# Side-chain chemistry of a minibinder for an HTH MerR-type domain

The site on this HTH MerR-type domain-containing protein mixes oily and aromatic side chains with lysine and arginine. A binder has to cover nonpolar surface while accommodating the charges beside it. All structures here are computed, and every judgment of binding rests on calculation rather than experiment.

Target sequence: MKKTTLSNSYNDFLSQVKVGIREVSDMTGISVRQLRYWEEKKIITSVDPNSAIRKFTLADIKKAILIKELIDDGYSLDGAAAKVEKRLKNINSLMDLIDLKLIEQ

Starting binder, 85 residues: DEEEEEREKKRELVRMALIIMDEQEKLARELPNASPDEVKEITRKIKKLISEDKKYAIEYISVEAEENEDASEEVQEAIEDVLNQ

The two are predicted to dock like this:
Amino acid sequence: MKKTTLSNSYNDFLSQVKVGIREVSDMTGISVRQLRYWEEKKIITSVDPNSAIRKFTLADIKKAILIKELIDDGYSLDGAAAKVEKRLKNINSLMDLIDLKLIEQ
Amino acid sequence: DEEEEEREKKRELVRMALIIMDEQEKLARELPNASPDEVKEITRKIKKLISEDKKYAIEYISVEAEENEDASEEVQEAIEDVLNQ
Repeated sequence: MKKTTLSNSYNDFLSQVKVGIREVSDMTGISVRQLRYWEEKKIITSVDPNSAIRKFTLADIKKAILIKELIDDGYSLDGAAAKVEKRLKNINSLMDLIDLKLIEQ
Repeated sequence: DEEEEEREKKRELVRMALIIMDEQEKLARELPNASPDEVKEITRKIKKLISEDKKYAIEYISVEAEENEDASEEVQEAIEDVLNQ
């Protein structure tokens, strides 16, 4: 935690809130079975693989919601996951750009 | 009953945080076409939204701590991490 940037603040917040798989399912409408399958495919990642209780970060919940929206629009799971991953990388890159502009000022 | 109210409170906090994340994303998407003055305003708005997200994260972590005594050390670390960003 040496230098706080917008990108670091955004990513750190996304990792701090941890939600159990049942609550994620209730909030998103994605079944527990689907969420576990997506985890097996490495599309989303649980926080602690040694824990008996599956918990997911806010970042993974947002990712799951976006993937479900694309699947509902007709995308395959793998196609939706790839598209969402690119979207999230673009947002991180935009947050990094802000930090660079602030430093140069 | 009280247990269900607490679970609904946690769900609401996550929903609010997700809404704020969506607003941050919308603002960030405006950056490529923004003038220098607009970049400053967009940056100010994003910083404010991050501060609001931190408040929701802290409240969520605090609710988790009330449910589990063992989580108090984890709660303190998480709160410090959020506050030191």

Mutations always refer to the binder. Each variant is built from and compared with the incumbent, the best design so far.

## Helix 1 and its neighbors on helix 2

R7Y+T43G is predicted to be neutral, so the starting design stays. Y7 trades a salt bridge with target E23 for packing against it and a hydrogen bond to target D26. G43 gives up threonine's packing on target I98 and L102, only grazing I98, while binder I46 gains target L6. The gains and losses may cancel, or all be minor.

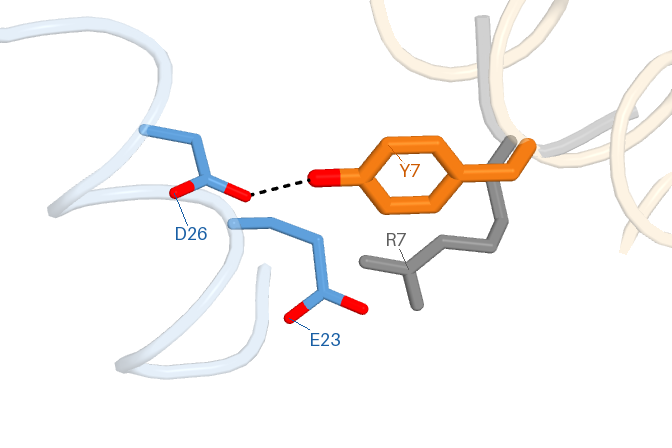
R7Y beside target E23 and D26, with the old side chain gray, the new one orange and target residues blue. Dashes in these pictures mark polar contacts in a single prediction; the text goes by what most predictions agree on, which may be fewer bonds.

A28K+L31F is predicted to be strongly deleterious and is dropped. In the incumbent, both positions rest on target L94, and L31 also on target I98. The variant yields no reliable complex. A charge or a bulky ring could disturb this oily patch, but their effects cannot be separated.

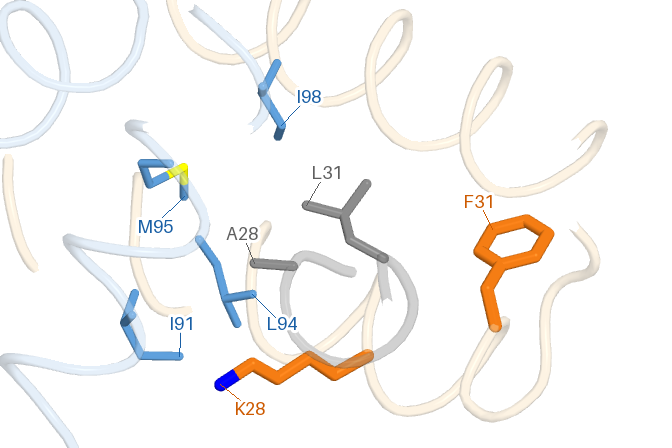
A28K+L31F overlaid on the earlier design's pose, with target I91, L94, M95 and I98.

With E25D+R29L, predicted affinity rises sharply, and this variant becomes the incumbent. The shorter D25 keeps the salt bridge to target K62 and the packing on I91, but loses target R87. R29 sat close to that same arginine, whereas L29 lies against target I91. Replacing repulsion with nonpolar contact plausibly helps, though neither mutation is tested alone. Elsewhere, binder I61 gains target V17, while binder D22 loses its bridge to target K62 and binder A28 leaves target L94.

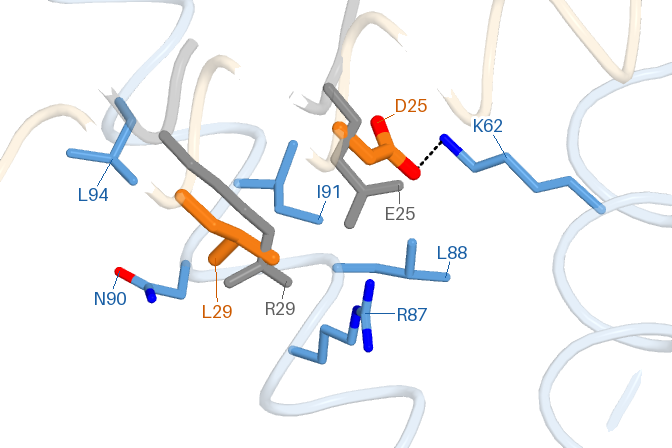
E25D+R29L among target K62, R87, I91 and L94.

R11N+L29H is far inferior by the score and is not kept. N11 still touches target M27 but no longer E23, and H29 makes no lasting contact where leucine covered target I91. Binder I61 and V82 also lose target V17 and F13, respectively. Uncovering I91 is a plausible cost, although R11N may contribute.

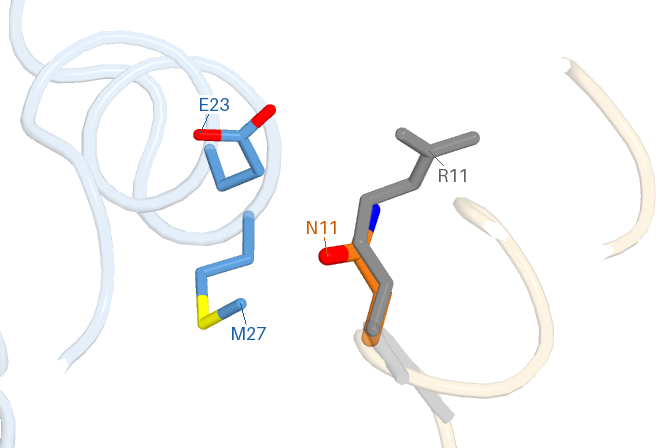
R11N with target E23 and M27.

## Helix 2 and the aromatic patch

I58L is predicted to bind better and is carried forward. Both isomers pack against target F13, so the contacts alone do not explain the gain. Leucine may fit the ring more comfortably, and it generally favors a helix more than isoleucine does.

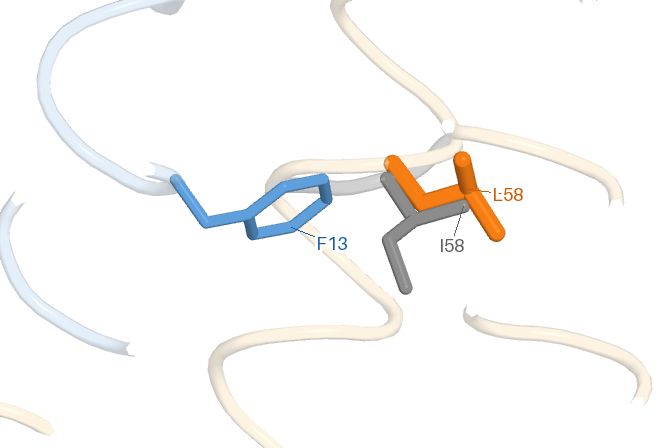
I58L next to target F13.

K40F+A57V is predicted to be beneficial, and both mutations join the incumbent. Position 40 has no persistent target contact as either residue. V57 retains alanine's contact with target F13 and extends to V17, which binder I61 now releases. Better filling of this nonpolar patch is the likelier explanation, but an indirect effect of F40 remains possible.

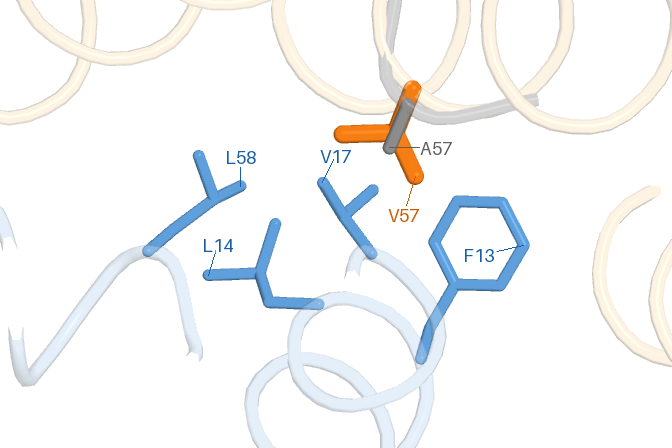
A57V with target F13, L14, V17 and L58.

## Helix 1, the loop and the nonpolar surface

R15K leaves predicted affinity essentially unchanged and is not adopted. Arginine only brushes target M27, while lysine packs against it and preserves the charge. The closer contact brings no evident benefit.

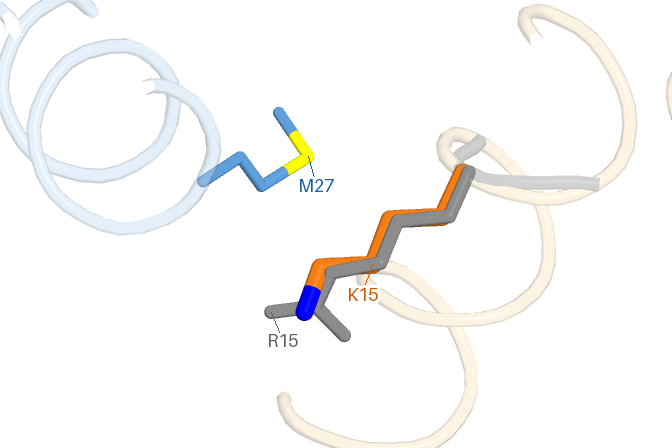
R15K beside target M27.

P32Q is much less likely to bind, by the model, and is discarded. The loop proline sits on target L94, but glutamine finds no stable partner. The binder shifts, with its K47 moving from target L102 to L6. Proline probably supplies both a nonpolar contact and a backbone constraint that positions the helices.

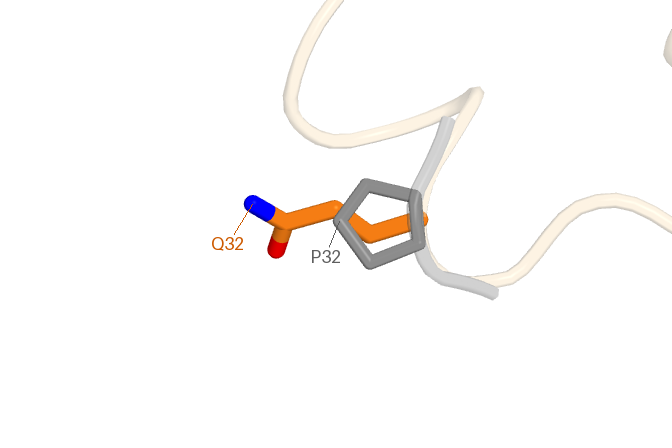
P32Q, with the old binder overlaid on the new pose and no target residue near enough to draw.

Predicted affinity falls steeply with L29M+V57D, so the incumbent stands. L29 covered target I91 and V57 covered target F13 and V17, and the variant has no dependable binding geometry. Burying a carboxylate against nonpolar residues seems the greater liability, although methionine is not tested separately.

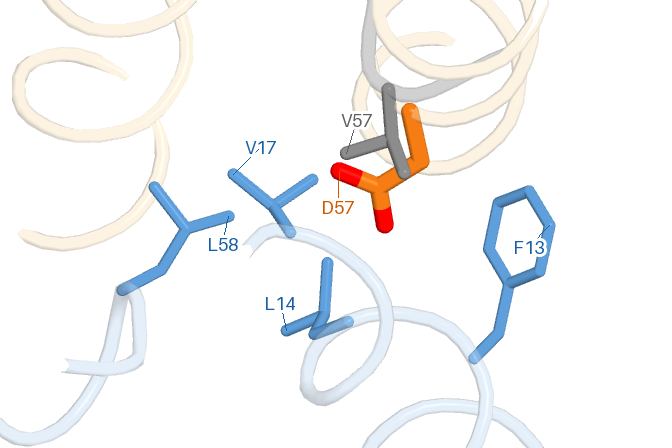
V57D overlaid on the earlier design's pose, with target F13, L14, V17 and L58.

V14I+M21Y is predicted to bind far worse and is rejected. The binder docks differently. Position 14 leaves target M27 for I65, L66 and E69. Position 21 leaves target L14 and L58, instead hydrogen-bonding to target K62 and lying against L66 and R87. The larger side chains may not fit the original arrangement, and the new contacts do not compensate.

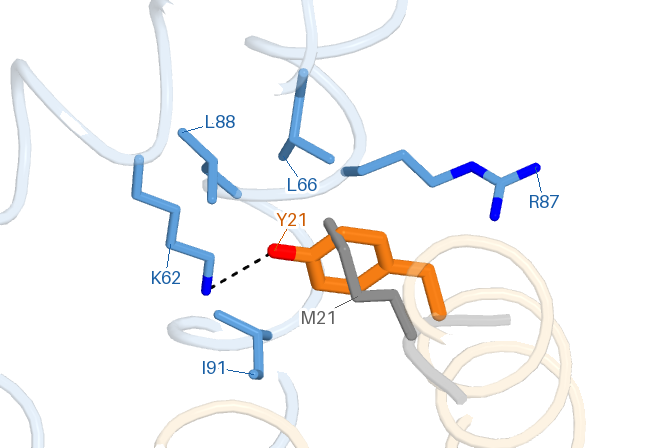
M21Y with target K62, L66 and R87, the old binder overlaid on the new pose.

## Around the target's C-terminal helix and M27

V39I+T43G scores level with the incumbent, which stays. I39 packs on target K101 as valine does. T43 only skims target I98 and K101, G43 skims I98 and L102, and binder I46 loses I98. Glycine has now been tolerated in both variants carrying it, suggesting that the threonine contributes little.

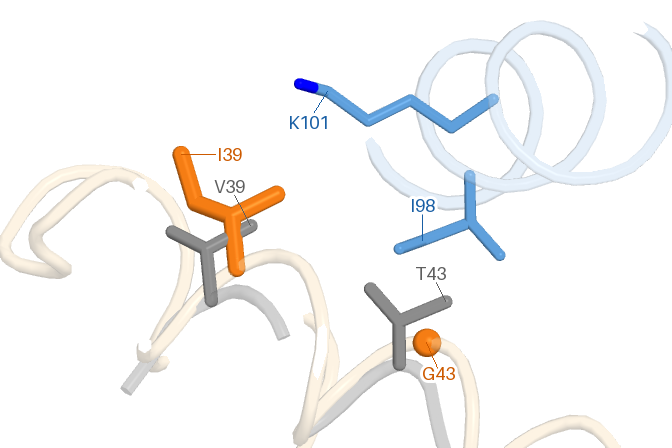
V39I+T43G near target I98 and K101.

V14A is predicted to be neutral and is not retained. Alanine still reaches target M27, so a methyl group appears sufficient here.

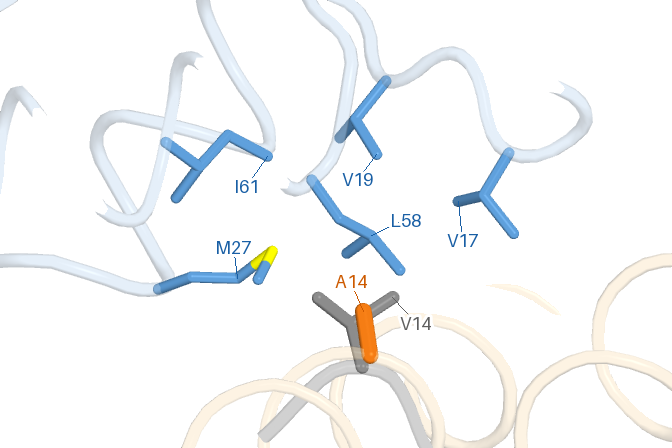
V14A with target V17, V19, M27, L58 and I61.

K47Q makes no appreciable difference to predicted binding, and lysine stays. Either side chain lies against target L102, suggesting that the contact uses their aliphatic portions and needs no charge.

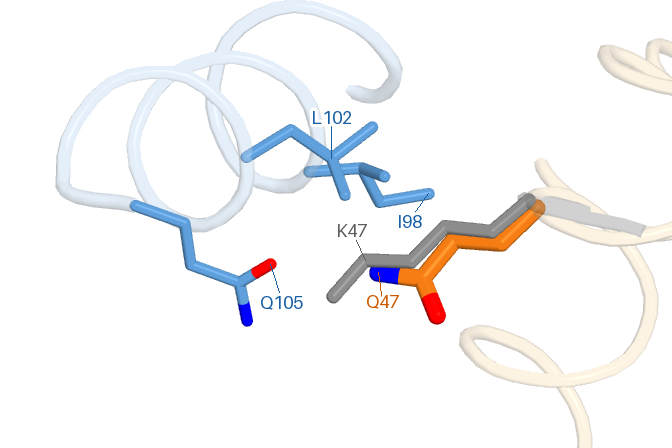
K47Q beside target I98, L102 and Q105.

V39I+K47Q also ties with the incumbent by the score and is set aside. This time I39 has no consistent contact with target K101, and Q47 only grazes target L102. Both contacts loosen without an evident penalty, which suggests they are peripheral.

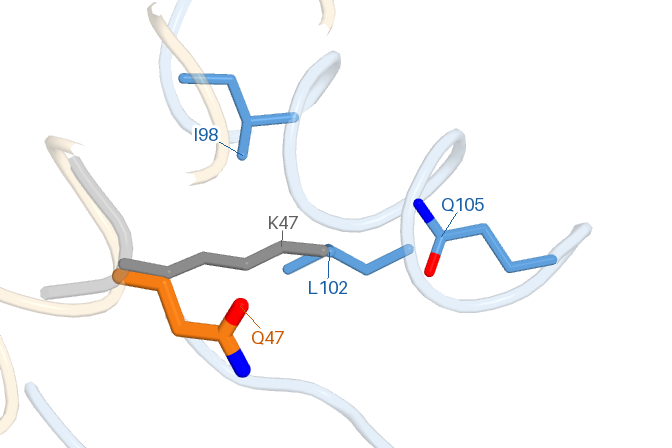
K47Q, from V39I+K47Q, with target I98, L102 and Q105.

## Around target Y10 and L58

L18S+Q24L is predicted to be highly deleterious and is dropped. L18 nestled among target L58, I61 and K62, while Q24 both packed on and hydrogen-bonded to target Y10. The variant settles elsewhere, with S18 hydrogen-bonding to target R87 and L24 against target I91 and L94. Losing either the nonpolar anchor or the polar partner for tyrosine could explain the move.

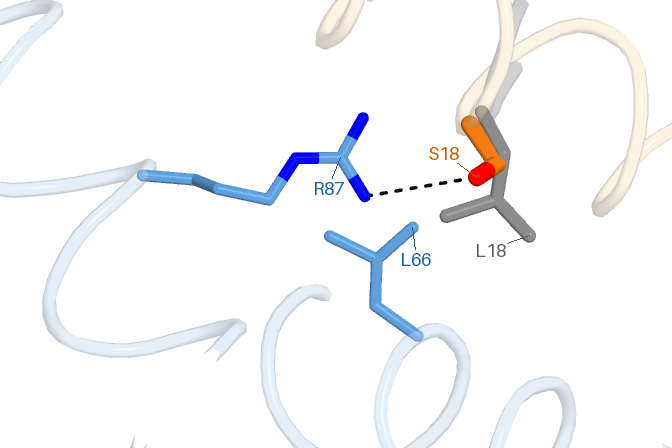
L18S with target L66 and R87, the old binder overlaid on the new pose.

R15E+D53S is predicted to bind about as well as the incumbent and does not replace it. Position 15 only brushes target M27 with either charge. S53 preserves aspartate's hydrogen bond and packing with target Y10, so a neutral hydroxyl appears adequate. Binder K54 loses target Y10, while binder R7 gains packing on target E23 and binder R11 packs on target D26 and hydrogen-bonds to its backbone.

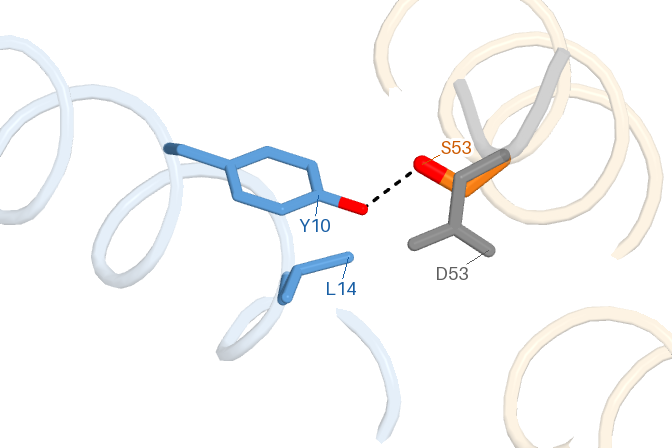
D53S with target Y10 and L14.

With A17K+V39T, predicted affinity falls heavily, and the incumbent is kept. A17 lightly touched target L58 and V39 rested on target K101, but the variant gives no trustworthy pose. Lysine may be too long and too charged for the space at 17. Position 39 tolerates isoleucine, yet a cost from the more polar threonine cannot be excluded.

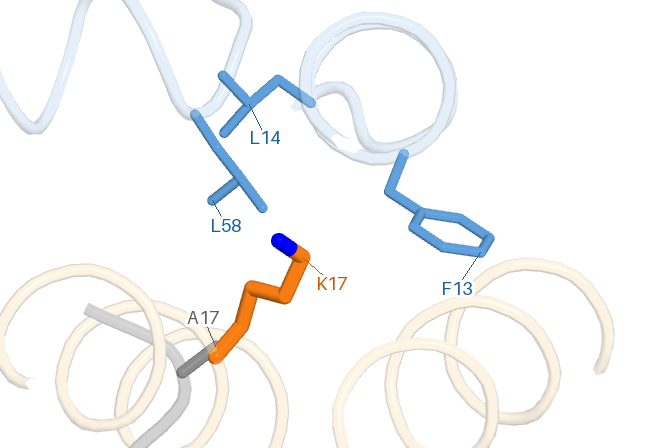
A17K overlaid on the earlier design's pose, with target F13, L14 and L58.

## The interface as a whole

The best design carries E25D+R29L+K40F+A57V+I58L. It is predicted to bind far better than the start, with a confidently modelled interface.

Final sequence: DEEEEEREKKRELVRMALIIMDEQDKLALELPNASPDEVFEITRKIKKLISEDKKYVLEYISVEAEENEDASEEVQEAIEDVLNQ

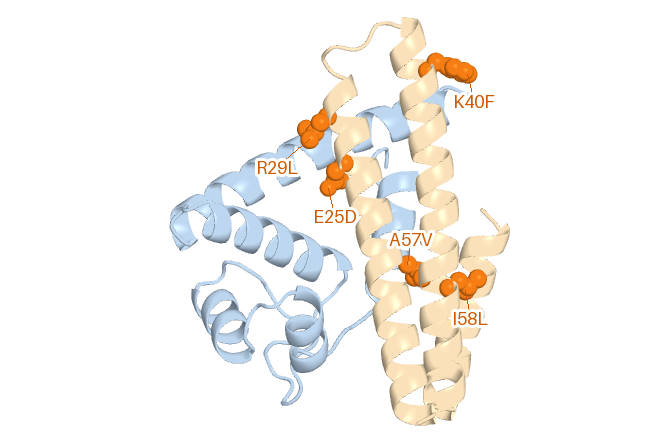
The final complex, with the target pale blue, the binder pale orange and side chains that differ from the start as orange spheres.

The predictions favor nonpolar coverage of the target's helical surface. Binder V57 and L58 suit target F13, with valine also reaching V17. Binder L18 and M21 cover target L58 and its neighbors, while L29, L31 and P32 follow target I91, L94 and I98. Polar groups appear to belong where they have partners: an acid at binder 25 for target K62, and hydrogen-bonding side chains at 24 and 53 for target Y10.

Binder positions 7, 15, 43 and 47 look permissive, and 14 accepts alanine. The predictions argue against replacing P32. More tentatively, because these mutations come in pairs, they disfavor charge at 17, 28 or 57, arginine or histidine at 29, aromatic bulk at 21 or 31, and a small polar residue at 18. What they favor is a closely fitted nonpolar face with complementary polar groups along its edge.